Biochemist: The target is a DUF2155 domain-containing protein from Rhodobacterales, and the binder is a nanobody.

Target sequence: MIRAAAVFSLSALIGTAVSAQDYVSADGAMMRGLDKVNGETQDLDIATGGSAIFGDLRVRLGGCRYPADNPSGEAFAFVTIEKVPSQEQVFEGWMMASAPALNALDHPRYDVWALRCKTPAAE

Starting nanobody: QWQLVESGGGLVQAGGSLRLSCTASGFTLSNYDVGWYRQTAGNEREWVAFILVIGIKLYADSVKGRFTISRDNAKNTVYLQMNSLKPEDTAVYYCAAFTKRGIIHSWGQGTPVTVSS

In silico complex, binder last:
Amino acid sequence: MIRAAAVFSLSALIGTAVSAQDYVSADGAMMRGLDKVNGETQDLDIATGGSAIFGDLRVRLGGCRYPADNPSGEAFAFVTIEKVPSQEQVFEGWMMASAPALNALDHPRYDVWALRCKTPAAE
Amino acid sequence: QWQLVESGGGLVQAGGSLRLSCTASGFTLSNYDVGWYRQTAGNEREWVAFILVIGIKLYADSVKGRFTISRDNAKNTVYLQMNSLKPEDTAVYYCAAFTKRGIIHSWGQGTPVTVSS
């Protein structure tokens, strides 16, 4: 009689989830405006839920997201831009800080883009 | 003509689930960032979830962990899976596609969701 020894090979399932990037909220973002007519730039420090004026534009920040496991990683800012005083909306969407041309404001005079989220490590 | 149509809304008990659909006609939806918004009477629309062309999914804090956005390219459709629904999720839900020429949307129609306690 041959008895096969039962080999318990219970492999622990560790870390089978693939790249579920977790993004967390920041309290604000640094943005930049360029006046293409005179070449002047301005940094815009905007709290989440707040706004700043640049030229005849109001730049509103609806949110900023950065990777939880790498706070200096790729940042995304939800931005709404309107003309002042008409309140005509000229932009709404997510701007990617490392690729501002990917979803750029289309304006004949002004460019506006995200530089980074404000993070605890940077502040 | 480029259009988006929302569907899948309805009445559901708190703790329940619904899946909303956003189907495009006249264009390929997977070429664009797509967002879900919701609105209650007398309030501004608020965004709840986005799926970006690069595949990144972003959520409002109020729905993170409960809602999941996804794409089905074969059906030219973006879904919003809403789990663990709360009465405060009661709203009309809208989708929008963000193109270089502007936002394609159906503000004023959408798909109503009612979550009863």

How does the starting design sit on the target?

Structural biologist: All structures and binding effects here are computed, not measured, with each effect judged by how a structure prediction model rates the interface. Numbering is sequential along each chain and follows no antibody scheme.

The nanobody's CDR2 lays Phe50, Leu52, Ile54, Ile56 and Leu58 across target strands bearing Tyr23, Phe76, Phe78, Trp94 and Met96. Framework Trp47 joins them, resting on target Arg65, Phe78 and Trp94. Around this hydrophobic patch, binder Asp61 and Lys64 form salt bridges with target Arg65 and Asp22, respectively. Target Glu92 takes a hydrogen bond from framework Tyr37 and touches Phe98 and Ile103 of CDR3.

Biochemist: What does the first trial, I56Y, do?

Structural biologist: It is predicted to impair binding severely. Binder Ile56 lies against target Tyr23 and Phe76, and with tyrosine there the nanobody cannot be placed reliably. The space beside those rings may be too tight for another one.

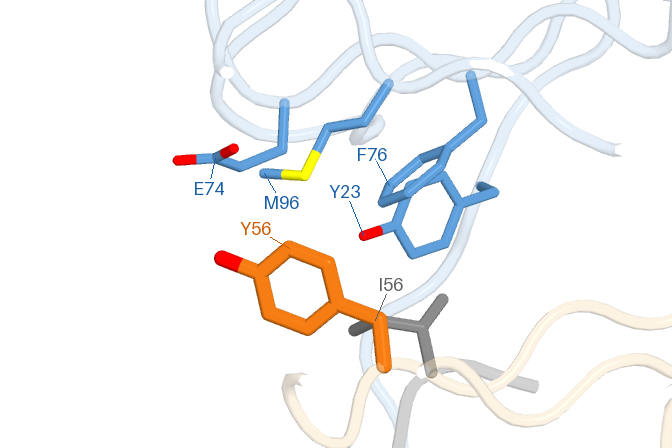
I56Y beside target Tyr23, Glu74, Phe76 and Met96, with the old side chain gray, the new one orange and target residues blue. Dashes in these pictures mark polar contacts in a single prediction; the description keeps to bonds found in a majority of the models.

Biochemist: And L52V, also in CDR2?

Structural biologist: Predicted binding is greatly impaired relative to the start. Binder Leu52 contacts target Phe76 and Trp94, while the valine variant has no dependable pose. The shorter side chain probably cannot span both rings.

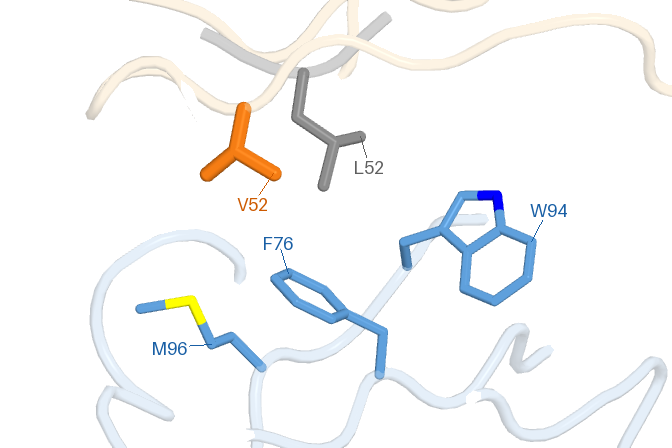
L52V with target Phe76, Trp94 and Met96.

Biochemist: What about I56F+I103N?

Structural biologist: The pair is predicted to impair binding sharply. It replaces the CDR2 isoleucine on target Tyr23 and Phe76 and the CDR3 isoleucine on target Glu92, and no convincing complex emerges. That fits crowding by a ring at position 56, though either mutation could be responsible.

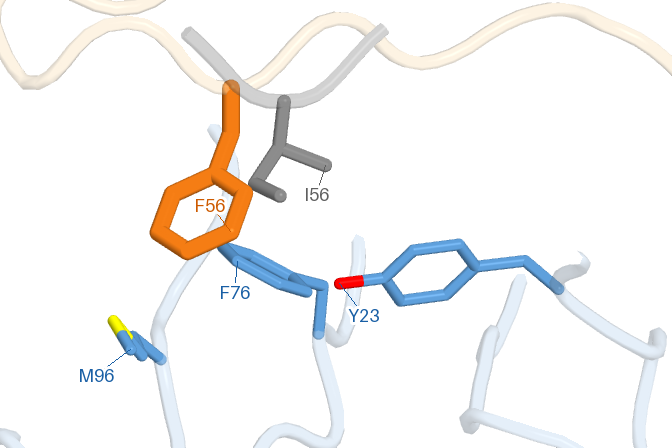
I56F with target Tyr23, Phe76 and Met96.

Biochemist: How does L58D compare with the start?

Structural biologist: It is expected to impair binding heavily. Binder Leu58 nestles among target Tyr23, Arg65, Phe76 and Trp94, and with aspartate the pose becomes uncertain. Burying a charge among aromatic rings likely costs more than the nearby arginine could repay.

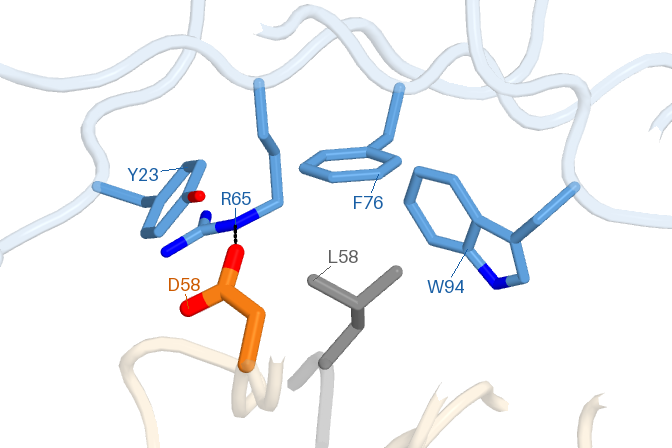
L58D among target Tyr23, Arg65, Phe76 and Trp94.

Biochemist: And D33E+L58Y?

Structural biologist: Together they are predicted to impair binding greatly, so the start remains the best design so far. Asp33 in CDR1 has no consistent target partner, whereas binder Leu58 sits within the aromatic patch. The tyrosine is therefore the likelier cause, but the variant gives no trustworthy pose and the two effects cannot be separated.

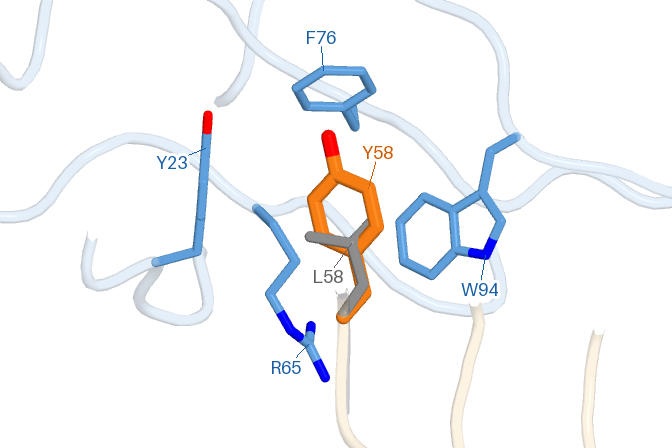
L58Y, with the variant laid onto the earlier design's pose, beside target Tyr23, Arg65, Phe76 and Trp94.

Biochemist: What happens with K100L, in CDR3?

Structural biologist: It is predicted to improve binding and is carried forward. Binder Lys100 has no lasting contact, but Leu100 hydrogen-bonds through its backbone to Asn103 in a target helix. Binder Arg101 now touches target Ala104, and binder Gly102 makes a backbone-to-backbone hydrogen bond with target Glu92. Binder Phe98 and Ile103 give up contacts with target Gly93 and Glu92, respectively. Replacing the charge with a hydrophobic side chain seems to let the loop settle differently against the target.

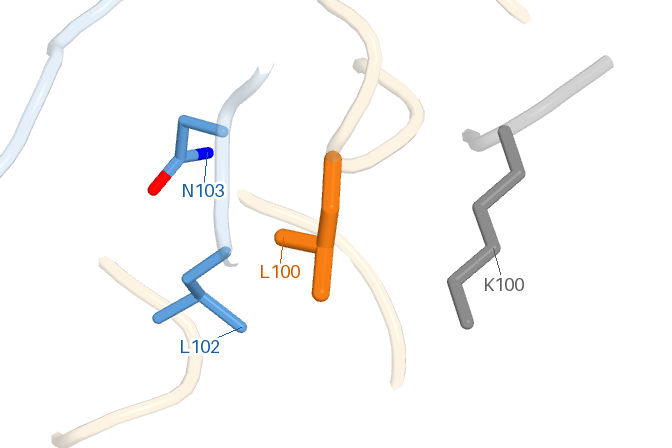
K100L, with the old binder laid onto the new pose, near target Leu102 and Asn103.

Biochemist: With Leu100 in place, what does F50L do?

Structural biologist: The prediction is severely impaired binding. Phe50 in CDR2 meets target Phe78 and Trp94, and the leucine variant finds no reliable placement. Hydrophobicity alone is apparently insufficient here, perhaps because only a broad ring covers both partners.

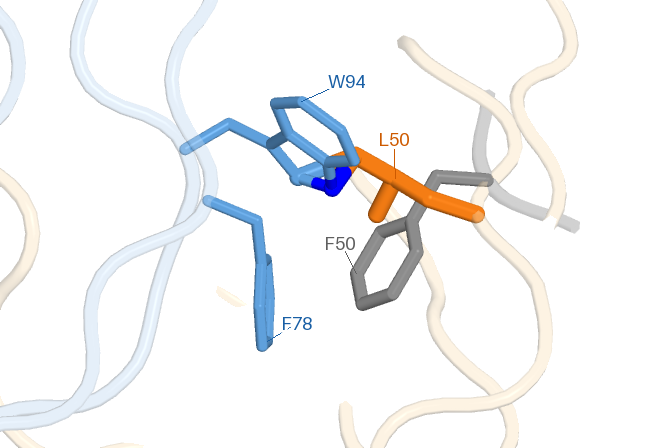
F50L with target Phe78 and Trp94.

Biochemist: How does L58D fare on this background?

Structural biologist: Again it is predicted to impair binding greatly. Without the leucine against target Tyr23, Arg65, Phe76 and Trp94, the complex is poorly defined. The altered CDR3 does not appear to compensate for a charge in that patch.

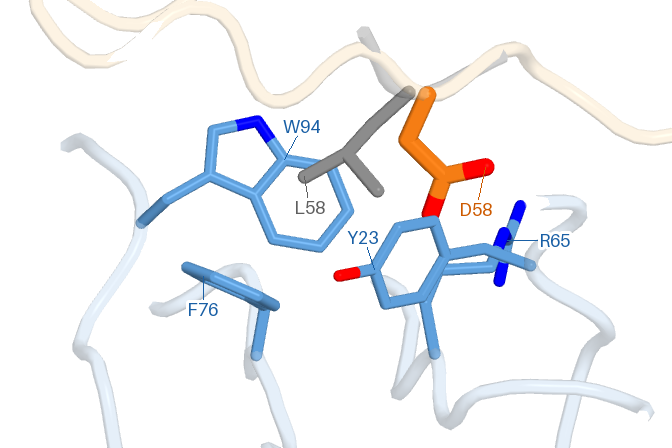
L58D, with the variant laid onto the earlier design's pose, among target Tyr23, Arg65, Phe76 and Trp94.

Biochemist: What about G102S?

Structural biologist: Modelled binding is strongly impaired. The backbone bond from binder Gly102 to target Glu92 disappears, and serine finds no stable partner. Binder Leu100 loses its bond to target Asn103, while binder Arg101 leaves target Ala104 for a salt bridge with Asp106. Glycine may permit a loop shape that a side chain disturbs.

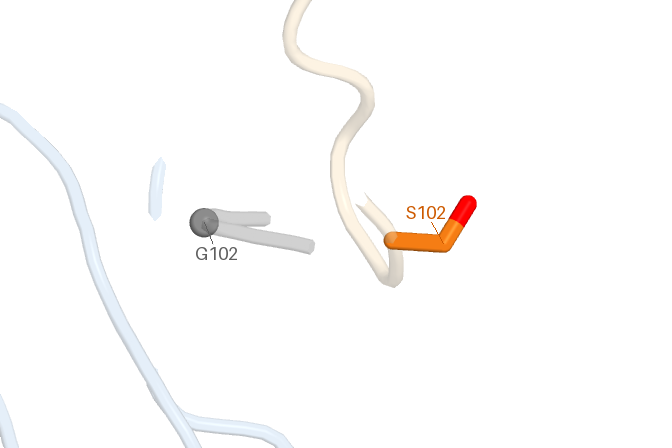
G102S, with the old binder laid onto the new pose and no target residue close enough to draw.

Biochemist: And R101N, next door?

Structural biologist: That is predicted to improve binding, making K100L+R101N the best design so far. Where binder Arg101 simply leans on target Ala104, asparagine hydrogen-bonds to that residue's backbone and touches target Asp106. A short amide plausibly suits the exposed backbone of this target loop better than a long, flexible arginine.

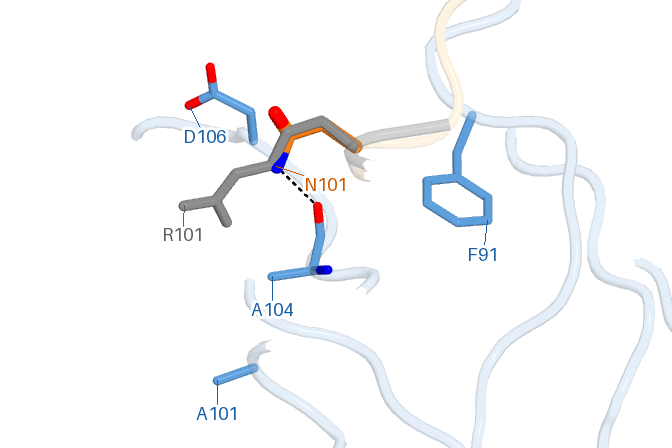
R101N with target Phe91, Ala101, Ala104 and Asp106.

Biochemist: What does the F50V trial show?

Structural biologist: It is predicted to impair binding by a wide margin. Valine keeps the phenylalanine's contact with target Trp94 but loses Phe78, as does binder Trp47. A new hydrogen bond appears between binder Asp33 and target Asn103, yet it seems a poor trade for covering that ring.

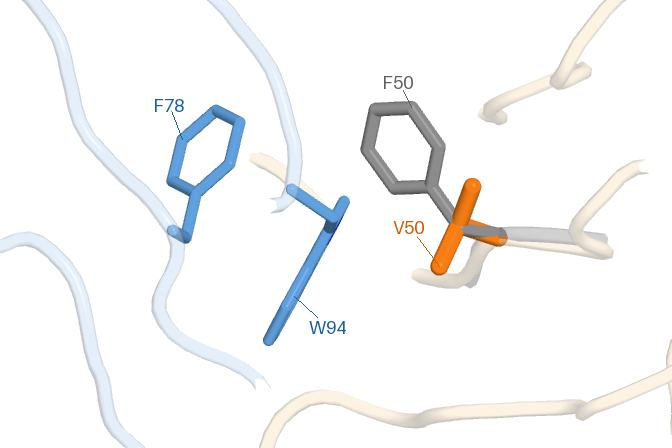
F50V with target Phe78 and Trp94.

Biochemist: How about I56V+I104T?

Structural biologist: Binding is predicted to improve, and both mutations are kept. In CDR2, Val56 retains the contacts with target Tyr23 and Phe76. In CDR3, Ile104 grazes target Gln89 and Glu92, and Thr104 grazes only Gln89. Elsewhere, binder Trp47 gains a hydrogen bond to the backbone of target Gly62, and binder Ile54 leaves target Met96. A smaller residue at 56 might ease the fit, or a polar one might suit the rim at 104, but neither can be credited alone.

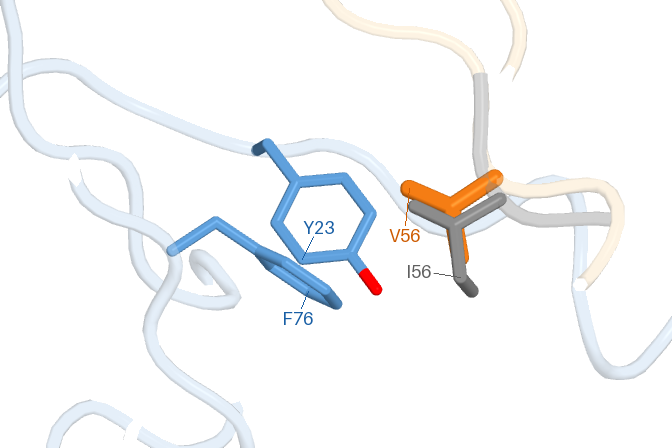
I56V with target Tyr23 and Phe76.

Biochemist: What does L58F do to that design?

Structural biologist: Predicted binding is essentially unchanged, and leucine stays. Phenylalanine reaches the same target residues, Tyr23, Arg65, Phe76 and Trp94, although binder Val56 loses touch with target Phe76. A ring can evidently fit here, so bulk alone is an unlikely explanation for the D33E+L58Y result.

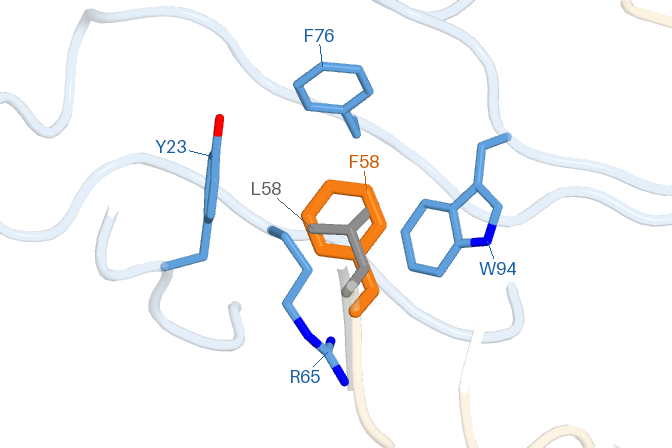
L58F among target Tyr23, Arg65, Phe76 and Trp94.

Biochemist: And F98R, in CDR3?

Structural biologist: It is predicted to impair binding. Arginine lies against target Glu92 as phenylalanine does, and adds a salt bridge to it. However, binder Tyr37 stops packing against that glutamate, and binder Trp47 and Asn101 lose their bonds to the backbones of target Gly62 and Ala104. The charge pair seems to come at the expense of the surrounding fit.

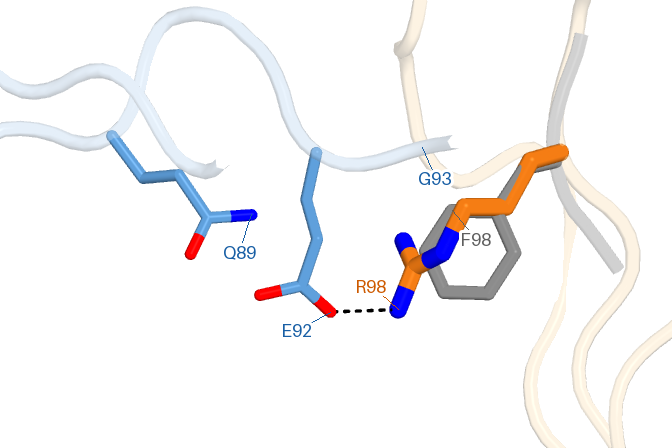
F98R with target Gln89, Glu92 and Gly93.

Biochemist: What comes of F50V+L52V?

Structural biologist: This combination is predicted to impair binding severely, as each mutation does alone. Binder residue 50 loses target Phe78 and keeps Trp94, while binder residue 52 loses target Trp94 and keeps Phe76. Hydrogen bonds from binder Tyr37 to target Glu92 and from binder Trp47 to target Gly62 also vanish. Each valine appears too short to bridge neighbouring rings.

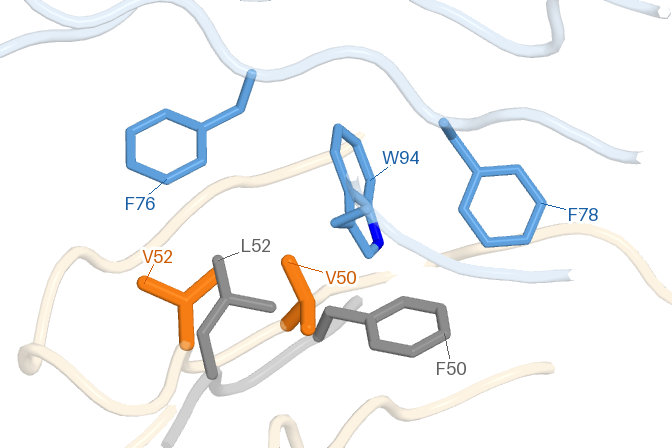
F50V+L52V with target Phe76, Phe78 and Trp94.

Biochemist: And Y59W+G102S?

Structural biologist: Computed binding is greatly impaired. In CDR2, Trp59 preserves the tyrosine's backbone bond to target Arg65. Binder Ser102 this time keeps the backbone bond to target Glu92, touches Phe91 and hydrogen-bonds to Asn103, which also gains a bond from the backbone of binder Asn101. Against that, binder Leu100 loses target Leu102 and Asn103, and binder Trp47 loses target Gly62. These exchanges do not clearly explain so large an effect, though G102S alone is also strongly disfavored.

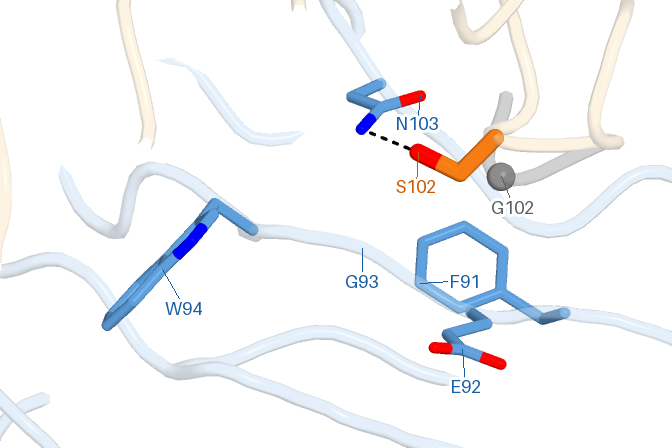
G102S with target Phe91, Glu92, Gly93, Trp94 and Asn103.

Biochemist: What about K57A?

Structural biologist: It leaves predicted binding about the same and is not kept. Lysine and alanine alike only brush target Tyr23, suggesting that this CDR2 side chain contributes little despite its well-packed neighbours.

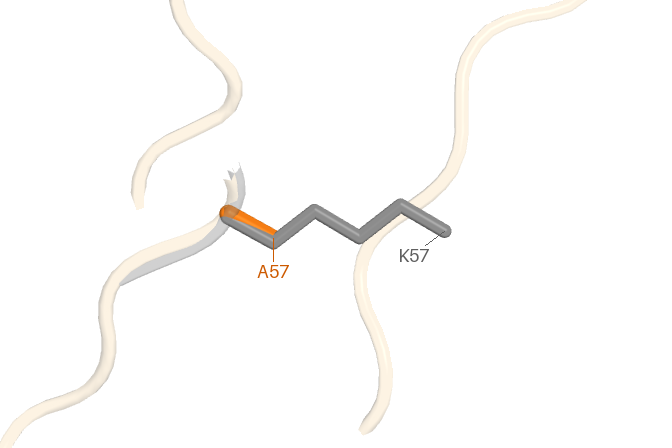
K57A, with no target residue close enough to draw.

Biochemist: How does G102H fare?

Structural biologist: It is predicted to impair binding. Histidine preserves the glycine's backbone bond to target Glu92 and adds contacts with target Phe91 and Asn103, but binder Asn101 loses its bond to target Ala104. As with serine, a side chain here seems to unsettle adjacent CDR3 residues.

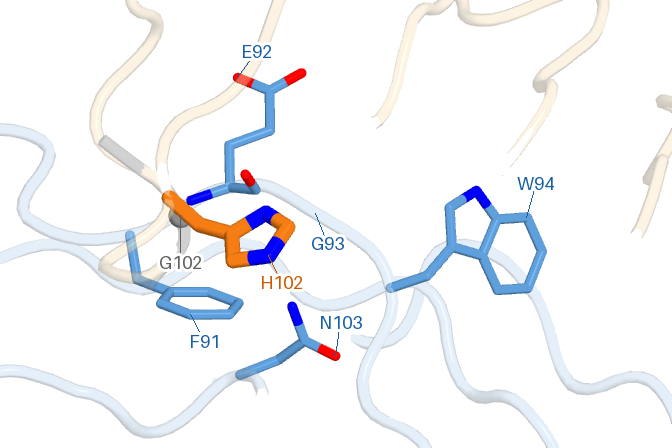
G102H with target Phe91, Glu92, Gly93, Trp94 and Asn103.

Biochemist: Which design is best overall?

Structural biologist: The one carrying I56V+K100L+R101N+I104T, which is predicted to bind far better than the start.

Its sequence: QWQLVESGGGLVQAGGSLRLSCTASGFTLSNYDVGWYRQTAGNEREWVAFILVIGVKLYADSVKGRFTISRDNAKNTVYLQMNSLKPEDTAVYYCAAFTLNGITHSWGQGTPVTVSS

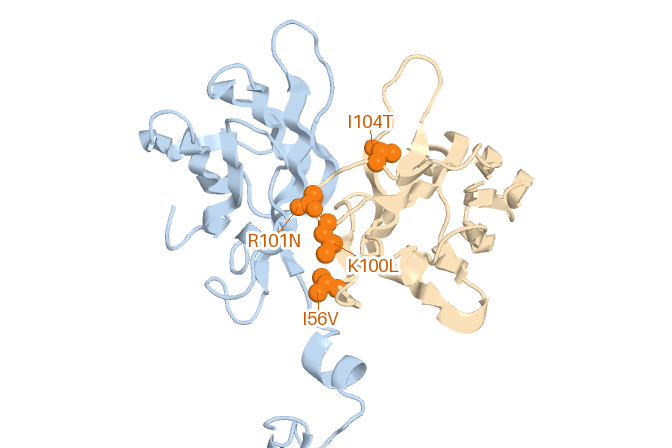
The whole final complex, with the target pale blue, the binder pale orange and side chains that differ from the start as orange spheres.

Biochemist: So what does this target want from a binder?

Structural biologist: The predictions favor closely fitted hydrophobic cover over target Tyr23, Phe76, Phe78 and Trp94. On the binder, that means an aromatic ring at 50 alongside Trp47, leucine's reach at 52, valine or isoleucine at 56, and leucine or phenylalanine at 58. Binder Tyr37, Asp61 and Lys64 supply polar contacts around the patch, though no trial varies them.

In CDR3, they favor phenylalanine at 98, then leucine at 100, asparagine at 101 and glycine at 102, which hydrogen-bond to target Asn103, Ala104 and Glu92, respectively. Threonine is accommodated at binder position 104.

They argue against shortening binder residues 50 or 52, putting a ring at 56 or burying aspartate at 58. They also disfavor arginine at 98 and serine or histidine at 102, where any contacts gained come with the loss of others.